# A nanobody against an archaeal TIM barrel protein

A loop tryptophan, with its broad aromatic ring, was the most distinctive residue of this binding site. It belonged to a xylose isomerase-like TIM barrel domain-containing protein from unclassified Candidatus Bathyarchaeota. All structures and outcomes here came from a model's assessment of the interface, and none was measured.

Target sequence: MALESFCYPPFIFHGLDEFSQFIGQFPPEKLGILMDAGHLYQAGIDLDAAVHLFKRRLLDIHVHDAMRDKNYREATHLPIGKGTIDFPRLIDLLRQVSYDGWLTLEVRGNEQEIVRSREYLESLVGSSSMS

Starting nanobody: QVQLQESGGGLVQAGGSLRLSCAASGRTFSDYNMGWFRQAPGKEREFVAAVIRSGKGTYYADSVKGRFTISRDNAKNTVFLQMNSLKPEDTAVYYCAGAERIGFWDRLSYYDYWGKGTQVTVSS

A model of the two together, with the target as the first chain:
């Protein structure tokens, strides 16, 4: 049984090809993914591609805003709206792959910033996609 | 609909241990992310621990980290809470909760299904 903790990006893997090669060694029931959207984004990873690669392996999504700056650690854990991640698109992608698991908020900020970040994400999760 | 029933509560001395169980019926248990919450008299219900539907990911409130362990047995449709090194502050009614939709694991509003609760009393 594989441990999901060693799949944390970006500190273990250099890109999606390396992720794909590693996770392809295991069936989905043996290896799940905790996807850290902020760190993947900071590292230059296309979140669309990551969600579609991981899909049925996704167990949790760690959410925080971030900038495209893989060398500056303060470019992650930002309150939602202080970085450049397209969260409405991310939530839509998660729906497209039928993700029904958790979001884990990892925002660094004062209480008001954390509450506002959570409320914003909750509003996106509660809205329906009109198609 | 899923129905949840807690058991295993009781009276225990400080420093002791208890194991709570939550049995699920009515729907496929393996589709549910599960949590434990607790409520002391006169206080708001608070998050204790959560486990994802696969059983591979767990989350804990800071106040219980290192003392409590959540686990699940999907073959038996059961969630467990192993509570070690119990303190009087752990005295509360403990509730099992479940949801099968996207959301935040530590929010009361995320969970759609709730058990009736089981009393845990820790004497000094």
């Amino acid at each position: 049984m594989a441990l999901e903790s060693f799949c944390y990006p970006p500190f273990i893997f250099h890109g999606l090809d390396e992720f794909s090669q590693f996770i392809g060694q295991f069936p989905p029931e043996k290896l799940g993914i905790l996807m850290d959207a902020g760190h993947l984004y900071q590292a230059g990873i296309d979140l669309d591609a990551a969600v579609h690669l991981f899909k049925r392996r996704l167990l949790d999504i760690h959410v925080h805003d971030a900038m495209r700056d893989k060398n500056y650690r303060e470019a992650t854990h930002l309150p939602i709206g202080k970085g450049t991640i397209d969260f409405p698109r991310l939530i839509d992608l998660l729906r497209q792959v039928s993700y029904d698991g958790w979001l884990t908020l990892e925002v660094r900020g004062n209480e008001q910033e954390i509450v506002r970040s959570r409320e914003y994400l909750e509003s996106l999760v509660g809205s329906s996609s009109m198609s | 609909q899923v129905q949840l029933q807690e058991s295993g509560g009781g009276l225990v001395q400080a420093g002791g241990s208890l194991r709570l169980s939550c049995a699920a019926s009515g729907r496929t248990f393996s589709d549910y992310n599960m949590g434990w919450f607790r409520q002391a008299p006169g206080k708001e219900r608070e998050f204790v621990a959560a486990v994802i539907r696969s059983g591979k990911g767990t989350y804990y409130a800071d106040s219980v980290k290192g003392r409590f362990t959540i686990s699940r047995d999907n073959a038996k449709n059961t969630v467990f809470l192993q509570m070690n090194s119990l303190k009087p502050e752990d005295t509360a009614v403990y509730y099992c909760a479940g949801a099968e939709r996207i959301g935040f694991w530590d929010r009361l509003s995320y969970y759609d299904y709730w058990g009736k609760g089981t009393q845990v009393t820790v004497s000094s």

Numbering runs sequentially along each chain, without an antibody scheme. Target residues are always labelled as such, and all others belong to the nanobody.

At the start, Asn33, Ala50, Ile52, Tyr59, Trp105 and Tyr110 surrounded that tryptophan, target Trp102. In CDR3, Ile102 and Phe104 lay against largely hydrophobic target side chains, and Gly103 formed backbone hydrogen bonds with target Gly101 and Leu103. Arg53, Asp106 and Arg107 made salt bridges to target Asp100, Arg118 and Glu122, respectively. Each variant was built on and compared with the incumbent, the best design up to then.

## Variant 1: Glu100Gln and Leu108Glu

The CDR3 pair Glu100Gln and Leu108Glu was computed to be favorable. Position 100 only grazed target Asp100 before and after, and position 108 had no lasting target contact in either form. Removing a negative charge near an aspartate may have helped, but the contacts did not explain the gain. Both mutations entered the incumbent.

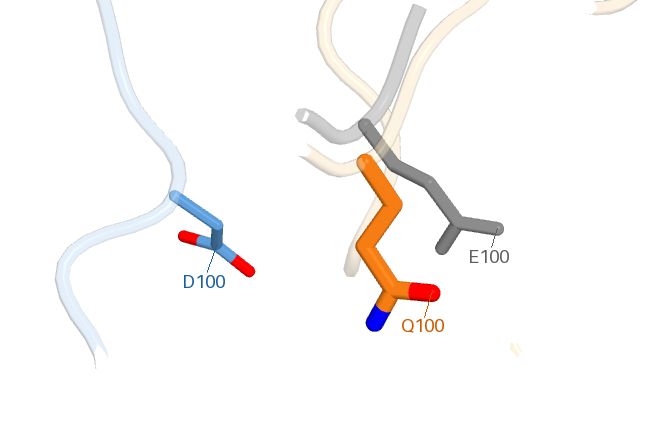
Glu100Gln beside target Asp100, with the old side chain gray, the new one orange and target residues blue. In every panel, a dashed line is a polar contact in that particular model; the text goes by what most predictions agree on, which may be fewer bonds.

## Variant 2: Asp31Glu, Tyr59Glu and Tyr110Trp

Asp31Glu, Tyr59Glu and Tyr110Trp together left the ranking about level. In CDR2, Tyr59 had hydrogen-bonded to target Asp60 and leaned on target Trp102, whereas glutamate only skimmed the surface. Trp110 kept CDR3 against target Trp102 and added target Gly101, while Glu31 in CDR1 brushed target Asp100. Gains and losses may have cancelled, and the incumbent stayed.

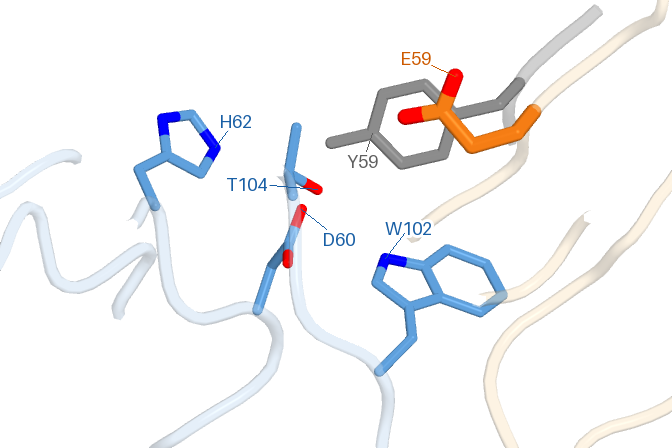
Tyr59Glu with target Asp60, His62, Trp102 and Thr104.

## Variant 3: Ile52Thr and Gly57Asn

The calculation disfavored Ile52Thr with Gly57Asn, both in CDR2. Ile52 had rested on target Leu59 and Trp102, but the smaller, more polar threonine held neither. Position 57 exchanged a faint contact with target Trp102 for equally faint ones with target Leu34 and Leu59. Lost hydrophobic packing was a plausible cause, and the pair was dropped.

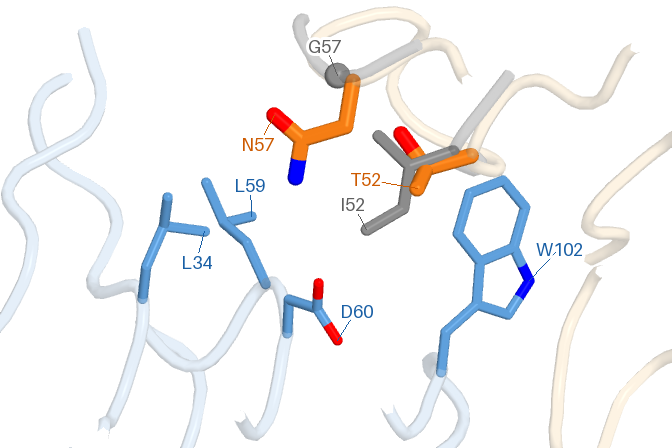
Ile52Thr and Gly57Asn with target Leu34, Leu59, Asp60 and Trp102.

## Variant 4: Ile52Thr

Ile52Thr alone ranked lower than the incumbent and was not kept. This time threonine reached target Trp102, though not target Leu59. Both side chains branch at the beta carbon, so the comparison suggested that isoleucine's extra length and nonpolar character suited this patch.

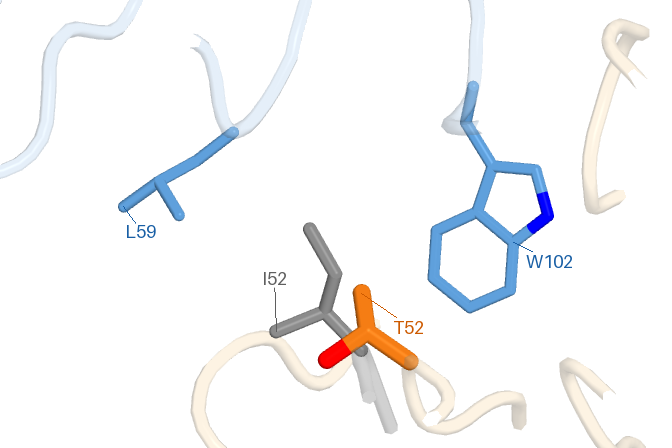
Ile52Thr beside target Leu59 and Trp102.

## Variant 5: Gly57Asn, Trp105Arg and Arg107Asp

The combination of Gly57Asn, Trp105Arg and Arg107Asp was far superior by the score and became the incumbent. Arg105 preserved tryptophan's packing on target Trp102 and its hydrogen bond to target Thr104, and added a salt bridge to target Asp60. Arginine can fill such a role because its flat, charged tip both lies against rings and donates hydrogen bonds. Asn57 settled onto target Trp102, while Asn33 and Tyr59 left it.

Arg107 had bridged to target Glu122 but also pressed against the like-charged target Arg118. Asp107 ended both interactions and sat near the like charge of target Glu122 instead. The gain could not be assigned to any single mutation.

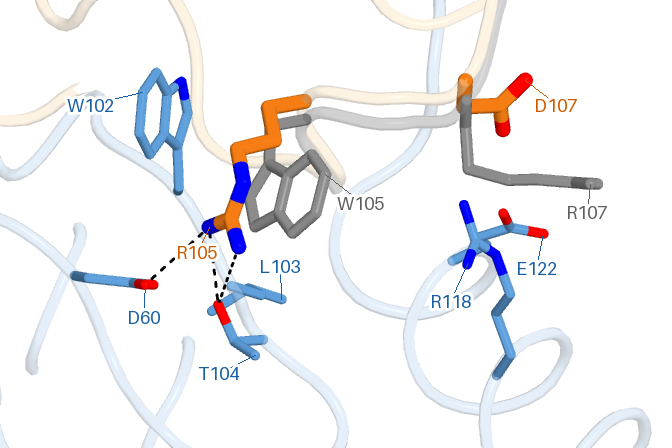
Trp105Arg and Arg107Asp with target Asp60, Trp102, Thr104, Arg118 and Glu122.

## Variant 6: Ala50Ser and Ile52Met

Ala50Ser with Ile52Met was computed to be unfavorable, and neither was retained. In this incumbent, both CDR2 positions lay against target Trp102. Serine loosened that contact, while methionine kept it and extended to target Leu59 and Asp60. The wider reach may have been offset by methionine's flexibility or by a hydroxyl beside the ring.

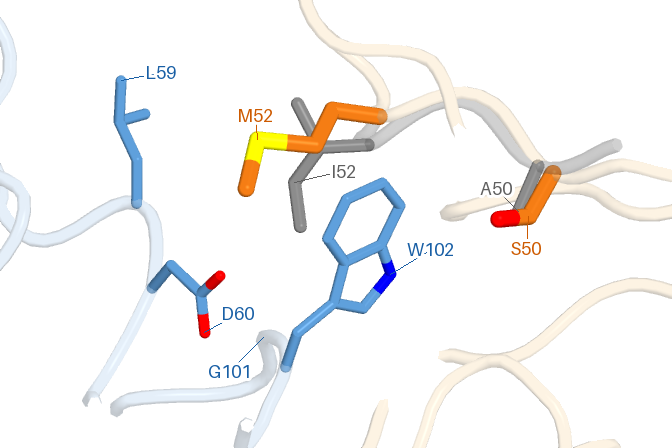
Ile52Met and Ala50Ser with target Leu59, Asp60, Gly101 and Trp102.

## Variant 7: Arg105Tyr

Arg105Tyr ranked far lower, leaving arginine in place. Tyrosine still lay against target Trp102 but made neither the salt bridge to target Asp60 nor the hydrogen bond to target Thr104. Asn33 and Tyr59 returned to the target's ring as Asn57 left it. The single mutation suggested that position 105 needed suitably placed polar groups as well as bulk.

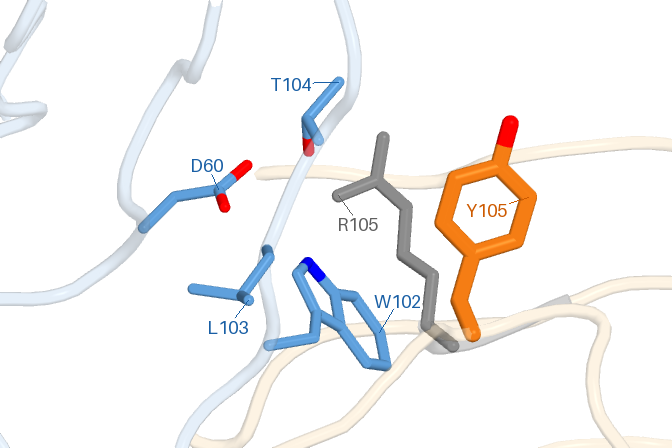
Arg105Tyr with target Asp60, Trp102, Leu103 and Thr104.

## Variant 8: Ile52Thr and Asn57Ser

Ile52Thr paired with Asn57Ser was inferior by the score and was set aside. Threonine, like isoleucine, contacted target Trp102, but serine only brushed the ring that Asn57 had rested on. Although Tyr59 regained the ring, shrinking both side chains probably left a looser fit.

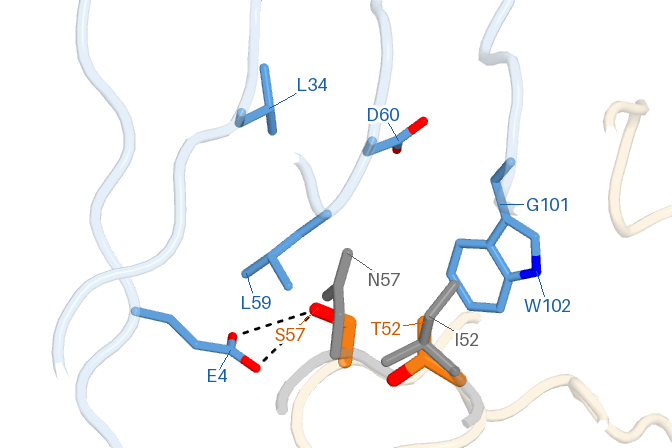
Asn57Ser and Ile52Thr with target Leu34, Leu59, Asp60 and Trp102.

## Variant 9: Lys56Arg

Lys56Arg made essentially no difference to the calculation. This CDR2 lysine had hydrogen-bonded to the backbone of target Pro28 and Glu29. Arginine kept the bond to the proline and lay against target Ala2, Glu29 and Leu59. Either long, positive side chain seemed adequate here, and lysine remained.

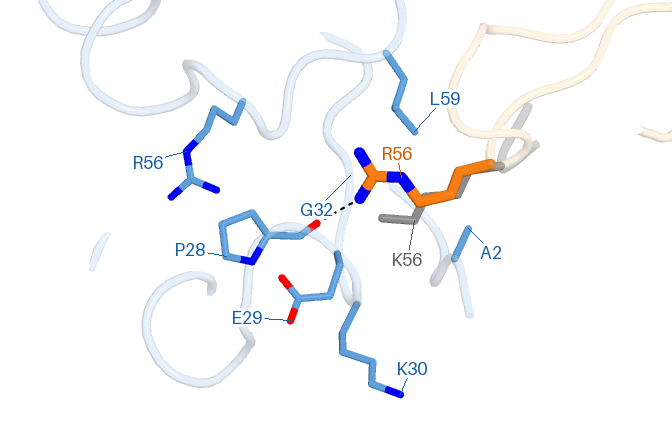
Lys56Arg with target Ala2, Pro28, Glu29 and Leu59.

## Variant 10: Phe104Leu, Arg105Glu and Asp106Gln

The consecutive mutations Phe104Leu, Arg105Glu and Asp106Gln were strongly disfavored. Leucine kept phenylalanine's partners, target Leu103, Arg118, Leu121 and Glu122. Glu105 stayed on target Trp102 but lost the polar links to target Asp60 and Thr104, and neutral Gln106 gave up the salt bridge to target Arg118. Lost charge pairing was a likely cause, though the effects were not separated. None was carried forward.

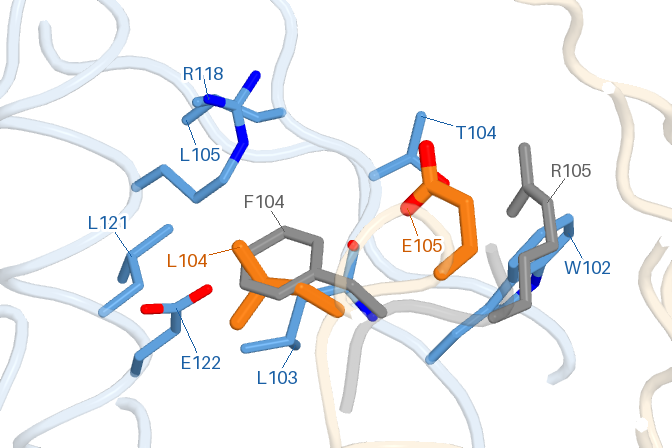
Phe104Leu and Arg105Glu with target Trp102, Leu103, Thr104, Arg118, Leu121 and Glu122.

## Variant 11: Ala99Gly

Ala99Gly ranked higher and joined the incumbent. Neither residue made a lasting target contact from this position at the base of CDR3. Elsewhere, Gln100 gained a hydrogen bond to target Asp100, and Asn33 and Tyr59 replaced Asn57 against target Trp102. Removing a methyl group may have let the loop settle differently. Arg105 kept its hydrogen bond to target Thr104 in this model, but no longer showed the salt bridge.

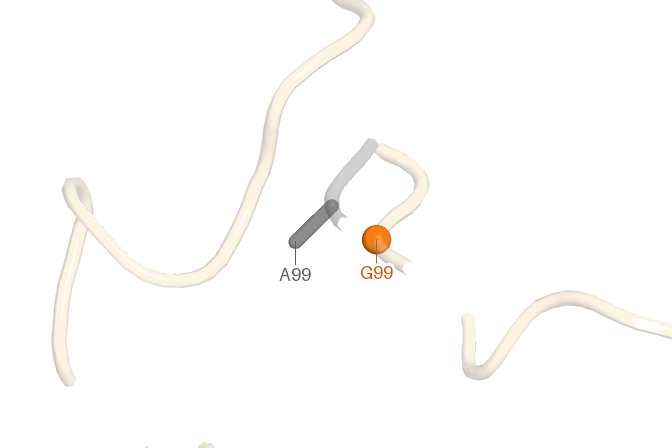
Ala99Gly, with no target residue near enough to be drawn.

## Variant 12: Ile52Tyr, Arg101Lys and Arg105Leu

Ile52Tyr, Arg101Lys and Arg105Leu were computed to be highly unfavorable together and were discarded. The model could not place this nanobody reliably, so its new contacts were unknown. Tyrosine may have crowded the space beside target Leu59 and Trp102, and leucine's side chain could not hydrogen-bond to target Thr104. Arg101 had bound target Asp100 through its backbone, which lysine could in principle also do.

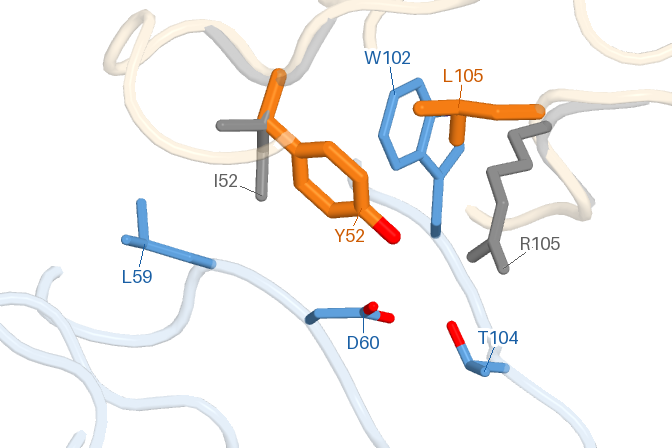
Ile52Tyr and Arg105Leu laid onto the earlier design's pose, with target Leu59, Asp60, Trp102 and Thr104.

## Variant 13: Tyr59Glu, Arg101Gln and Arg105Leu

Tyr59Glu, Arg101Gln and Arg105Leu fell far below the incumbent by the score and were not adopted. Again no trustworthy binding arrangement emerged. The mutations removed a ring that had lain on target Trp102, along with two positive charges near an acidic surface. Arg105Leu was shared with the previous variant, making it a suspect, but both also changed Arg101.

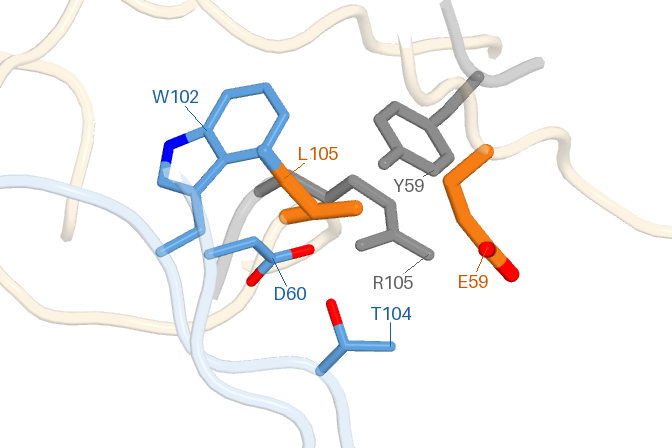
Arg105Leu and Tyr59Glu with target Asp60, Trp102 and Thr104.

## Variant 14: Phe104Tyr

The calculation strongly disfavored Phe104Tyr, so phenylalanine stayed. Its ring had nestled among target Leu103, Arg118, Leu121 and Glu122. Tyrosine instead lay on target Thr104 and hydrogen-bonded to the backbone of target Leu105. The nanobody shifted, forming new hydrogen bonds elsewhere while Ile52 left target Leu59. The original pocket apparently could not accommodate even one added hydroxyl.

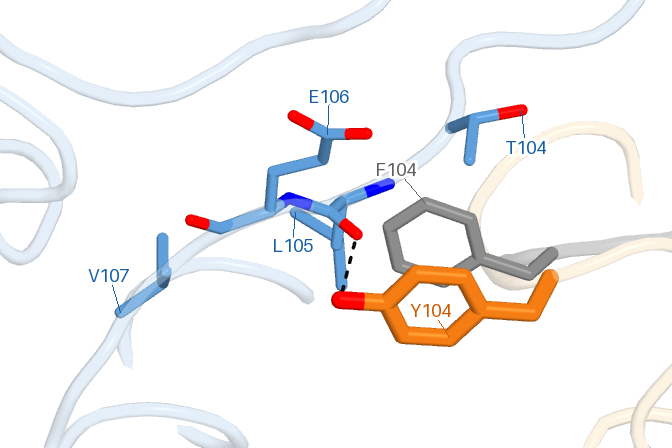
Phe104Tyr with the old binder laid onto the new pose, beside target Thr104, Leu105, Glu106 and Val107.

## Variant 15: Gln100Leu and Asp107Arg

Gln100Leu with Asp107Arg ranked much lower, and the incumbent stood. Leucine still touched target Asp100 but could not replace glutamine's hydrogen bond. Arg107 recovered its salt bridge to target Glu122, together with its close approach to target Arg118. Arg105 also bridged to target Asp60 again. The lost hydrogen bond, repulsion between arginines, or both may have outweighed those new charge pairs.

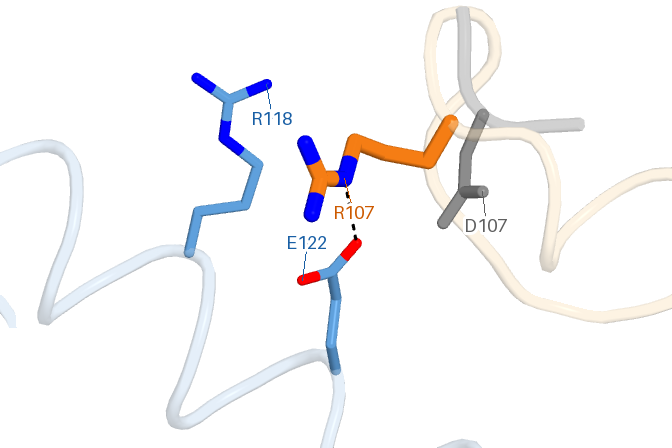
Asp107Arg beside target Arg118 and Glu122.

## Variant 16: Asn33His, Ile52Leu and Arg101Asn

Asn33His, Ile52Leu and Arg101Asn proved markedly inferior by the score and were left behind. In CDR1, His33 kept the contact with target Trp102, added target Gly101 and bonded to the backbone of target Asp100. Leu52 retained isoleucine's partners. However, Asn101 lost the backbone hydrogen bond to target Asp100, and Gln100 and Tyr110 lost their bonds to it too. Disruption of this network offered a plausible explanation, whichever mutation caused it.

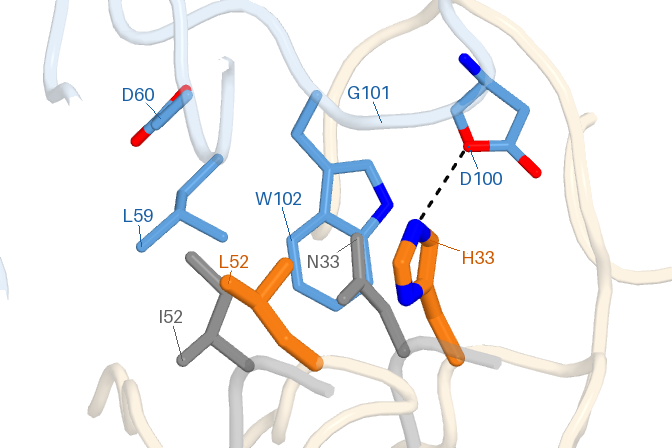
Asn33His and Ile52Leu with target Leu59, Asp60, Asp100, Gly101 and Trp102.

## Variant 17: Arg105Phe

Arg105Phe was computed to be unfavorable and was not kept. Phenylalanine preserved the packing on target Trp102 but had no donor for target Thr104. Tyr59 picked up a hydrogen bond to target Asp60, while Gln100 lost its bond to target Asp100 and Ile102 left target Val125. As with tyrosine, an aromatic ring seemed an incomplete substitute for arginine.

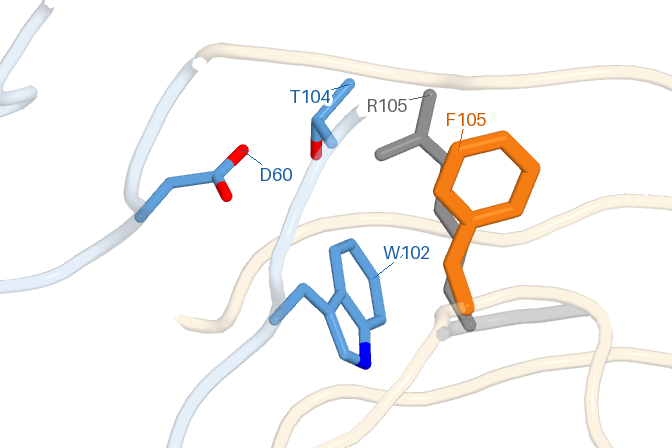
Arg105Phe with target Asp60, Trp102 and Thr104.

## The final design

Variant 11 was the best design overall, carrying Gly57Asn, Ala99Gly, Glu100Gln, Trp105Arg, Arg107Asp and Leu108Glu. It ranked far higher than the starting nanobody, and its interface was predicted with confidence.

Final nanobody: QVQLQESGGGLVQAGGSLRLSCAASGRTFSDYNMGWFRQAPGKEREFVAAVIRSGKNTYYADSVKGRFTISRDNAKNTVFLQMNSLKPEDTAVYYCAGGQRIGFRDDESYYDYWGKGTQVTVSS

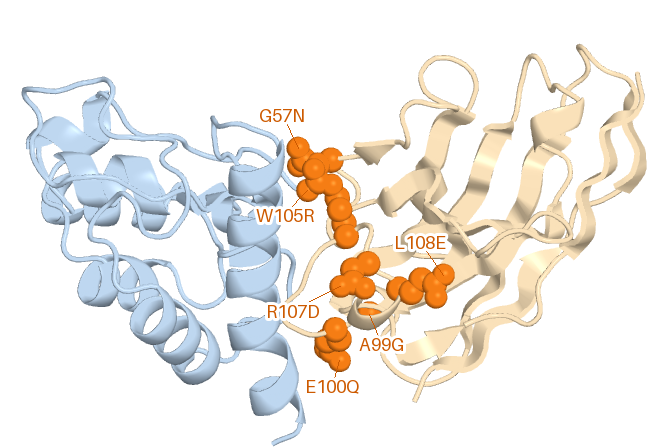
The whole final complex, with the target pale blue, the binder pale orange and side chains that differ from the start as orange spheres.

## What the predictions favored for this target

The predictions favored surrounding target Trp102 with Asn33, Ala50, Ile52, Tyr59, Arg105 and Tyr110. Position 52 preferred isoleucine, and no variant replacing it kept pace. Position 105 did best with arginine, which combined ring packing with a hydrogen bond to target Thr104 and, in some models, a salt bridge to target Asp60.

The hydrophobic part of the site suited nonpolar CDR3 side chains, with Ile102 against target Leu94, Tyr99, Leu103 and Val125, and Phe104 beside target Leu121. Between them, Gly103 supplied backbone hydrogen bonds, although neither it nor Ile102 was varied.

Around target Asp100, the favored design offered Arg53, a neutral hydrogen-bonding Gln100 and the backbone of Arg101, with glycine nearby at position 99. Near target Arg118 it offered the acidic Asp106 and Asp107, though these were never tested singly.

The clearest things to avoid, each predicted from a single mutation, were threonine at position 52, tyrosine at 104, and tyrosine or phenylalanine at 105. Combined mutations also cautioned against leucine or glutamate at 105, arginine at 107, and disturbing the hydrogen bonds around target Asp100.